# Mutating a nanobody against a Moraxella YdaS protein

The target is a YdaS family helix-turn-helix protein from Moraxella, possibly a single domain of it. Its site combines helical surfaces with neighboring loops.

Target sequence: MNYQEKYRQLSELFDTQQAMANALGCSQPLVWKLINGKVYMSAHIAIRAEYVTNGKFKAVDLCPRLAEIEKMKAPSGN

Starting nanobody: QVQLQESGGGLVQAGGSLRLSCAASRSKDKILFMNWYRQPPGMQRELVATIFIDGRTEYADSVKGRFTISRDRARNTVYLQMNSLKPEDTGVYYCNANVLLRGKVRAQEYWGQGTQVTVSS

Modelled complex:
Amino acid sequence: MNYQEKYRQLSELFDTQQAMANALGCSQPLVWKLINGKVYMSAHIAIRAEYVTNGKFKAVDLCPRLAEIEKMKAPSGN
Amino acid sequence: QVQLQESGGGLVQAGGSLRLSCAASRSKDKILFMNWYRQPPGMQRELVATIFIDGRTEYADSVKGRFTISRDRARNTVYLQMNSLKPEDTGVYYCNANVLLRGKVRAQEYWGQGTQVTVSS
């Protein structure tokens, strides 16, 4: 999973990093770090991104911690 | 509010082609992405293709290589070029826009009325 690429794709929906930050309810410096691969999204921010985009970007695809939780819910065997 | 009008549907023989159009009304709000959906007879509506504001495109596996979504920014219109049509492509095709309205925290969905595509064998 390339989380940085997903963050870059999400960012292209907004005119500026500040606009993205406003939509996600976080700081512009955090948006910069996400896009440049310095950090991963928290669950809160990832869920907000899913809400903003009507599910076009899924929280489990934006946040490693949520992806781990989703694997714990998957049926055994494959 | 964004208004969407589909056109270009019709009856076509298997192997044929159609081009659907979705004209969007002008708005100062940002259209973040636009989708084509289809609803086959007696089935649920399914996503066919997406074009994002930055021009990136995505397709359902069942249509990859046969369908192309594109946009004419000057005409504010999105197209779906459908080649090598199969009977299973039959259905009502809907245009959908996701628009981030000023002062809102969630993209609002807008839907066209749909256009019928019928592919005969």
């Amino acid at each position: 999973m390339n989380y940085q690429e997903k963050y870059r794709q999400l960012s292209e929906l907004f005119d500026t990093q500040q606009a993205m930050a406003n939509a996600l309810g976080c700081s512009q410096p955090l948006v910069w770090k996400l896009i440049n691969g310095k950090v991963y999204m928290s669950a809160h921010i990832a869920i907000r991104a899913e809400y903003v985009t009507n599910g076009k970007f899924k929280a489990v695809d934006l946040c490693p911690r949520l992806a781990e939780i989703e694997k714990m819910k998957a049926p055994s065997g494959n | 509010q964004v208004q969407l009008q589909e056109s270009g549907g019709g009856l076509v023989q298997a192997g044929g082609s159609l081009r659907l159009s979705c004209a969007a009304s002008r708005s100062k709000d940002k259209i973040l992405f636009m989708n084509w959906y289809r609803q086959p007879p007696g089935m649920q509506r399914e996503l066919v293709a997406t074009i994002f504001i930055d021009g990136r495109t995505e397709y359902a596996d069942s249509v990859k290589g046969r369908f192309t979504i594109s946009r004419d920014r000057a005409r504010n219109t999105v197209y779906l070029q459908m080649n090598s049509l199969k009977p299973e492509d039959t259905g009502v095709y809907y245009c959908n826009a996701n628009v981030l309205l000023r002062g809102k925290v969630r993209a609002q969905e807008y839907w066209g009325q749909g256009t019928q595509v019928t592919v005969s064998s």

The site includes hydrophobic Leu13 and Phe14, flanked by acidic Glu12 and Asp15, and a stretch from Tyr51 to Phe57 containing polar Asn54 and Lys56. Numbering is sequential along each chain, without an antibody scheme.

Each variant is compared with the parent sequence, the best design so far. All structures, gains and losses described here are computed rather than measured.

## What do alanine in place of Val105 and phenylalanine in place of Ala107 do?

Result: The variant ranks far worse. In the parent's CDR3, Val105 rests against target Arg48, and the Ala107 backbone hydrogen-bonds to target Val52 and Asn54. No reliable pose emerges, and neither mutation can be singled out.

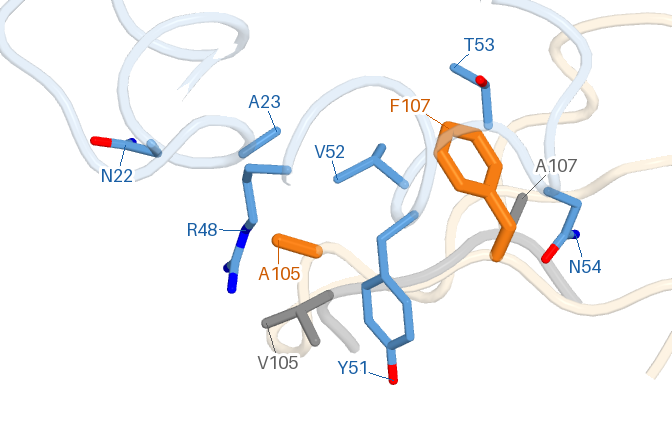
Ala105 and Phe107 (orange, old side chains gray) overlaid on the parent pose near target Arg48, Val52 and Asn54 (blue). Dashes in these pictures mark polar contacts in a single prediction; only those that persist from model to model count as bonds in the text.

## How does threonine in place of Asn98 fare?

Result: It is predicted to impair binding severely. Asn98 hydrogen-bonds to target Asn54. Shorter, branched threonine may fit poorly here, though the variant cannot be confidently placed.

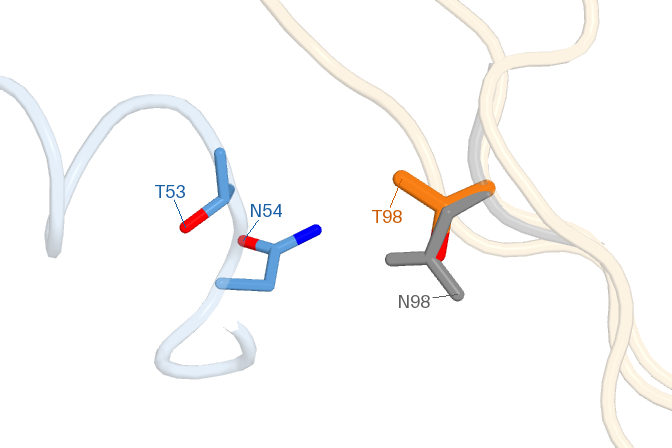
Thr98 overlaid on the parent pose beside target Thr53 and Asn54.

## What about alanine in place of Asp54 and lysine in place of Arg106?

Result: The pair is predicted to boost binding greatly, and both mutations are carried forward. In CDR2, alanine keeps Asp54's contact with target Glu12 while removing a like charge. Lys106 retains contacts with target Tyr51 and Asn54, adding a hydrogen bond to Tyr51's backbone and packing against Val52. Binder Glu109 also reaches target Asn54. Less repulsion and a closer fit could both contribute.

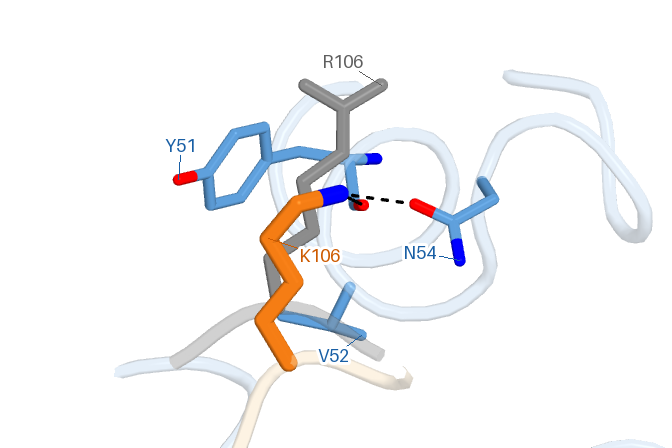
Lysine in place of Arg106, with target Tyr51, Val52 and Asn54.

## What do alanine in place of Leu32 and leucine in place of Ile53 do?

Result: They are expected to hurt badly. Both original side chains lean on target Leu13. Ala32 still does, but Leu53 only grazes it. Thinner hydrophobic cover may outweigh the contacts gained elsewhere.

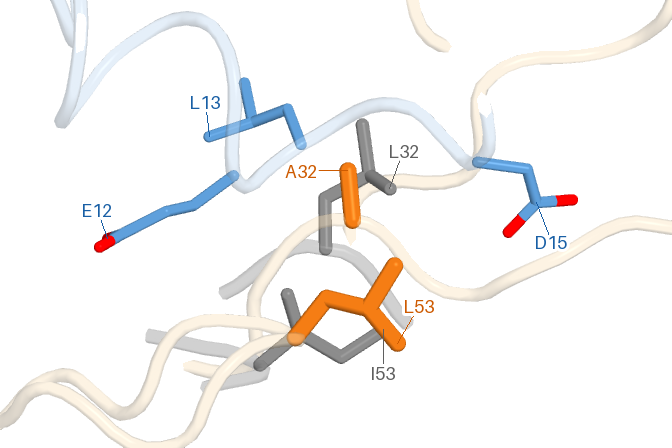
The Ala32 and Leu53 mutations, with target Glu12, Leu13 and Asp15.

## What about asparagine in place of Phe33 and tryptophan in place of Gln108?

Result: This variant ranks far worse. Phe33 lies against target Lys56, whereas Gln108 hardly reaches target Asn54. Losing the Phe33 ring is a plausible cause, but without a dependable pose the tryptophan remains suspect too.

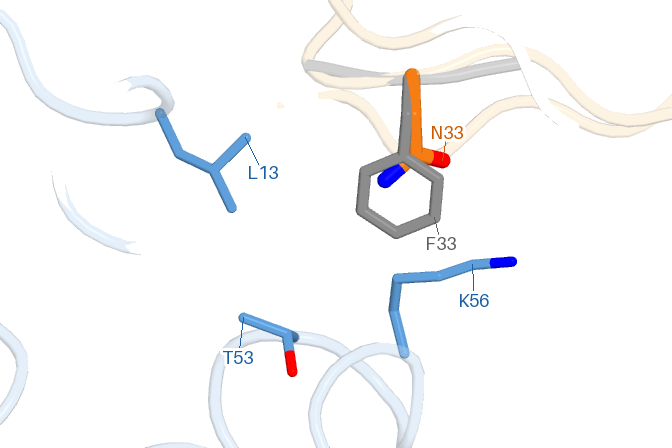
Asn33 overlaid on the parent pose near target Leu13, Thr53 and Lys56.

## How does arginine in place of Leu32 fare?

Result: Predicted binding diminishes sharply. Arg32 keeps the packing against target Leu13 and hydrogen-bonds to its backbone. However, target Asn54 loses its hydrogen bond with binder Lys106 and its contact with Glu109, which may cost more than is gained.

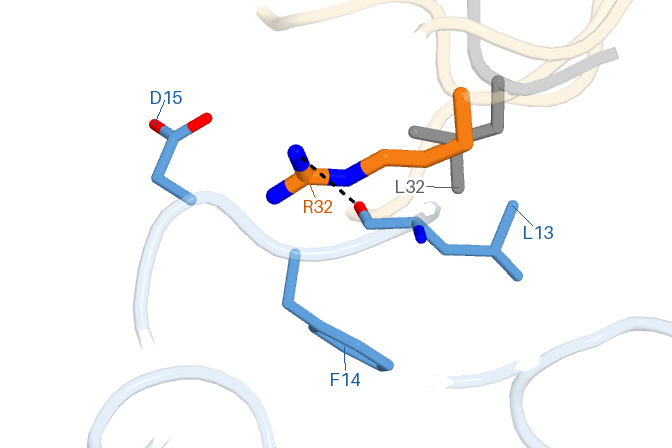
Arginine in place of Leu32, with target Leu13, Phe14 and Asp15.

## What do arginine in place of Asn35 and histidine in place of Ala107 do?

Result: Together they rank far worse. In the parent, Asn35 hydrogen-bonds to target Lys56, and Ala107 to target Val52 and Asn54. Arginine might repel the lysine, but there is no trustworthy pose to check.

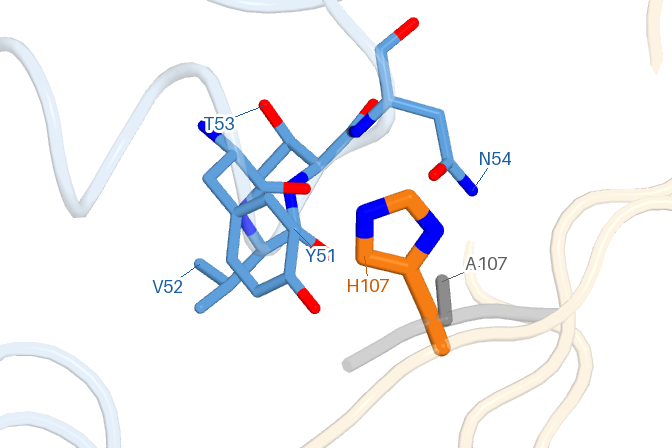
His107 overlaid on the parent pose near target Tyr51 through Asn54.

## What about glutamine in place of Lys30 and tyrosine in place of Val105?

Result: The pair is predicted to impair binding greatly. Gln30 gives up the salt bridge to target Asp15, while position 105 shifts from target Ala23 to Arg48. The hydrogen bond from binder Asn35 to target Lys56 also disappears. New packing elsewhere apparently cannot replace these polar links.

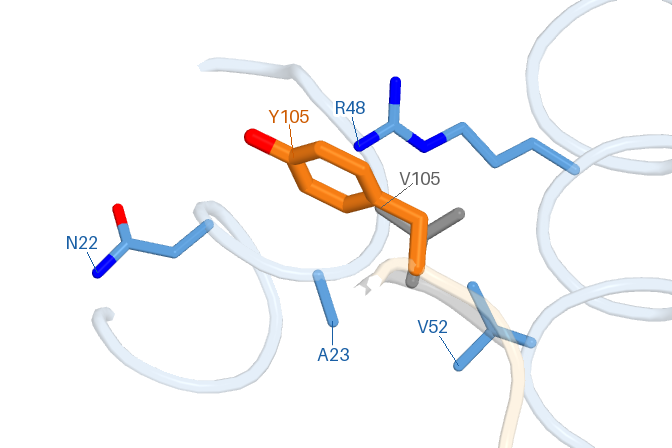
Tyrosine in place of Val105 near target Ala23 and Arg48, with the parent overlaid on the new pose.

## What does glycine in place of Arg56 do?

Result: It ranks far worse. Arg56 sits against target Gln9, whereas glycine merely skims target Glu12. Lost packing and a floppier CDR2 are both plausible causes.

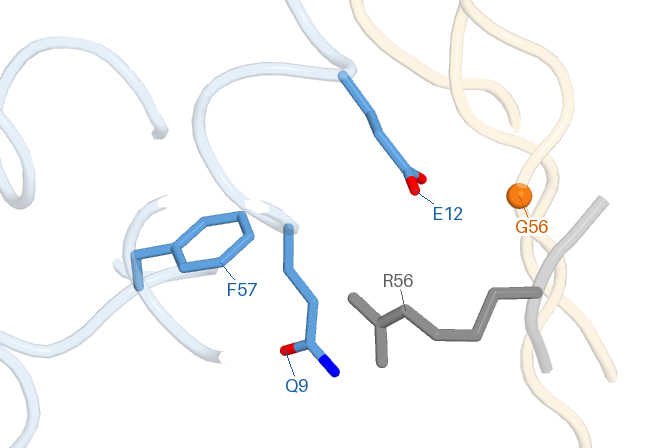
Glycine in place of Arg56, with target Gln9, Glu12 and Phe57.

## How do serine in place of Asn98 and aspartate in place of Glu109 fare?

Result: They are expected to hurt. Ser98 preserves the hydrogen bond to target Asn54, and Asp109 forms one where glutamate only packed. These contacts do not explain the decline.

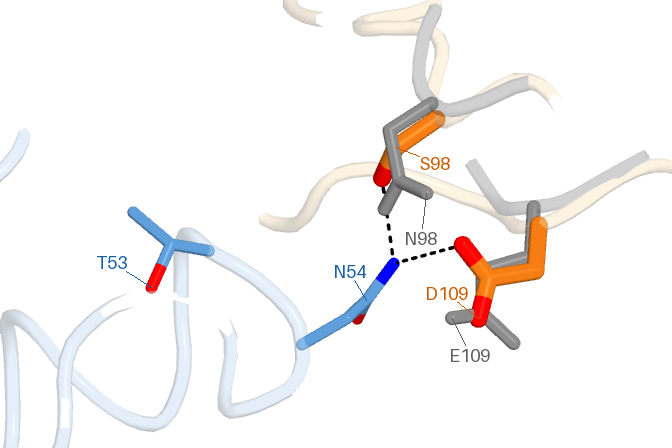
The Ser98 and Asp109 mutations, with target Thr53 and Asn54.

## What about glycine in place of Arg56 and leucine in place of Ala107?

Result: The variant ranks worse. Gly56 loses target Gln9, while Leu107 keeps its backbone hydrogen bonds and gains contact with target Thr53. The drop is smaller than with glycine alone, suggesting that leucine partly compensates.

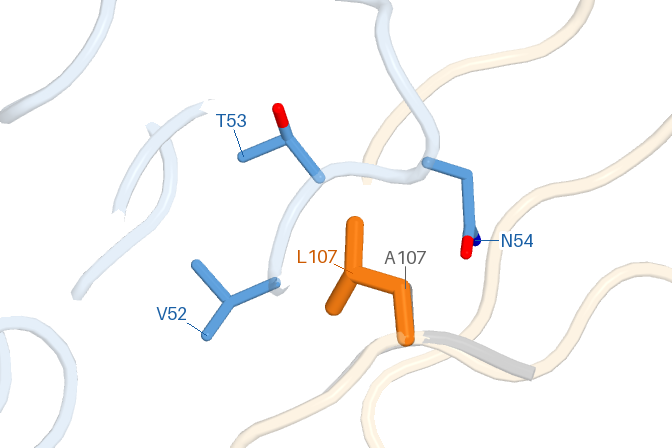
Leucine in place of Ala107, with target Val52, Thr53 and Asn54.

## What does leucine in place of Phe33 do?

Result: It is predicted to diminish binding steeply, and no convincing pose is found. Hydrophobicity alone seems insufficient: a flat aromatic ring may better support the long side chain of target Lys56.

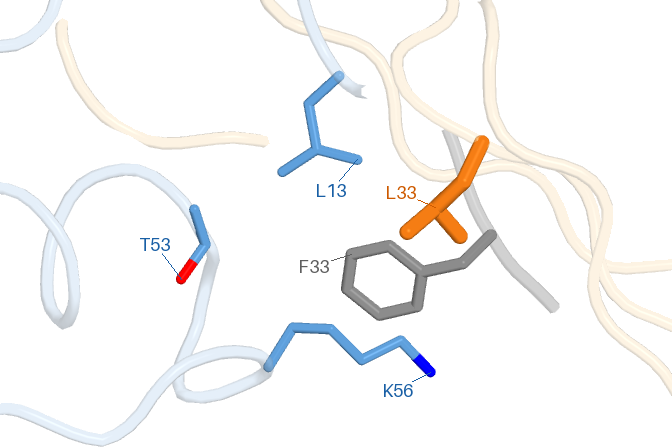
Leucine in place of Phe33, with target Leu13, Thr53 and Lys56.

## How does threonine in place of Arg56 fare?

Result: It ranks far worse. Thr56 hydrogen-bonds to target Glu12, and binder Glu58 to target Gln9. These bonds apparently cannot make up for losing Arg56's packing against Gln9 and binder Glu109's against target Asn54.

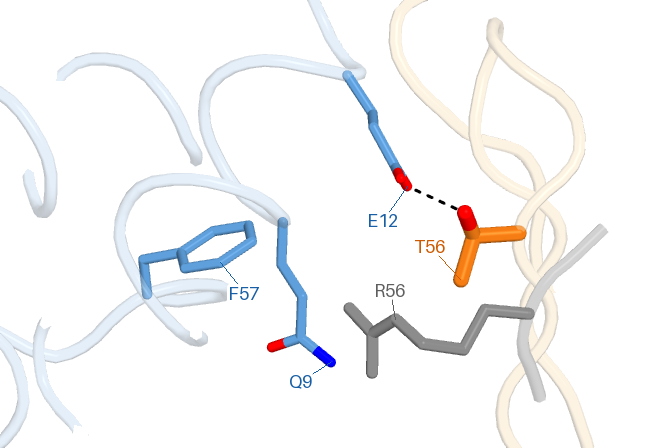
Threonine in place of Arg56, with target Gln9, Glu12 and Phe57.

## What about tyrosine in place of Leu32 and isoleucine in place of Lys106?

Result: The combination is expected to hurt greatly. Isoleucine cannot reproduce lysine's hydrogen bonds to target Tyr51 and Asn54, and tyrosine might crowd target Leu13. The pose is too uncertain to settle the cause.

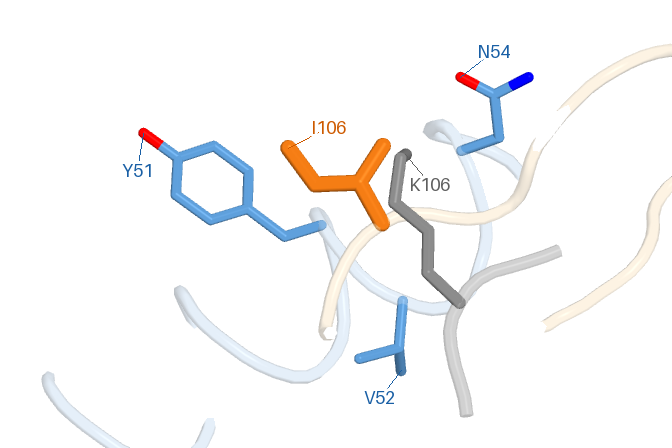
Isoleucine in place of Lys106, with target Tyr51, Val52 and Asn54.

## What does leucine in place of Ala107 do alone?

Result: It is predicted to improve binding and joins the parent sequence. The backbone bonds to target Val52 and Asn54 persist, while the longer side chain reaches target Thr53. That added packing probably explains the gain, even though binder Ile53 loses touch with target Leu13.

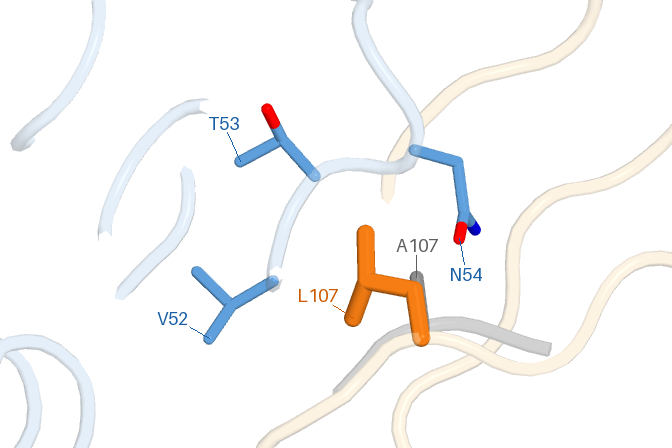
Leucine in place of Ala107, beside target Val52, Thr53 and Asn54.

## How do arginine in place of Leu32 and glutamine in place of Glu109 fare?

Result: The variant ranks better, and both mutations are kept. Arg32 again packs against target Leu13 and bonds to its backbone, but now also forms a salt bridge with target Asp15. Gln109 stays against target Asn54. Binder Leu100 gains target Phe14, while binder Arg56 loses a salt bridge to target Glu12.

Arg32 ranks far worse in the earlier parent, so its value seems to depend on Leu107, Gln109 or both.

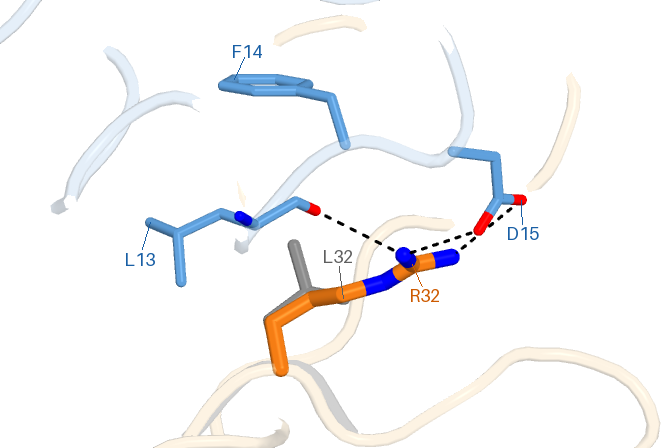
Arginine in place of Leu32, beside target Leu13, Phe14 and Asp15.

## What about glutamate in place of Arg56?

Result: It is predicted to impair binding. Like arginine, glutamate packs against and hydrogen-bonds to target Gln9. It also brings negative charge near target Glu5 and Glu12, making repulsion the likely cause.

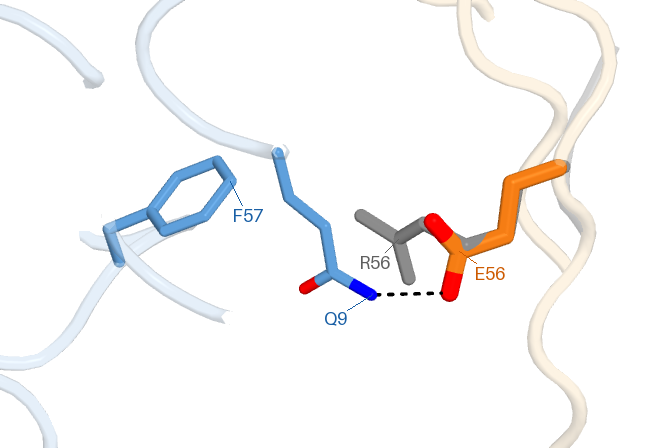
Glutamate in place of Arg56, with target Gln9 and Phe57.

## What does this target want from a binder?

The best design carries Arg32, Ala54, Lys106, Leu107 and Gln109. It ranks far better than the start, with a confidently predicted interface.

Final sequence: QVQLQESGGGLVQAGGSLRLSCAASRSKDKIRFMNWYRQPPGMQRELVATIFIAGRTEYADSVKGRFTISRDRARNTVYLQMNSLKPEDTGVYYCNANVLLRGKVKLQQYWGQGTQVTVSS

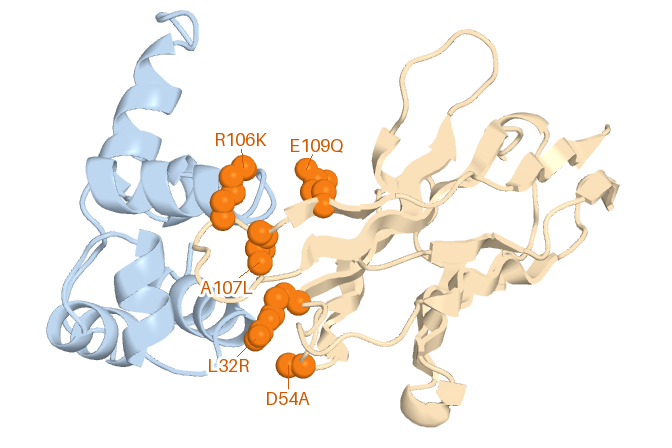
The final complex, with the target pale blue, the binder pale orange and mutated side chains as orange spheres.

Along the target's acidic patch, the predictions favor positive or neutral binder residues: Lys30 and, in the final context, Arg32 at Asp15, small Ala54 at Glu12, and long Arg56 at nearby Gln9. Around target Lys56, they favor aromatic Phe33 and Phe52, with hydrogen bonds from polar Asn35 and Thr50.

In CDR3, the favored arrangement surrounds target Asn54 with Asn98, Lys106, Gln109 and the backbone of Leu107, whose aliphatic side chain covers target Thr53.

The predictions argue against acidic residues near target Glu12, shortening binder Arg56 or Asn98, and removing the Phe33 ring. Rings at binder position 107 also fare poorly, though they are tested only alongside other mutations.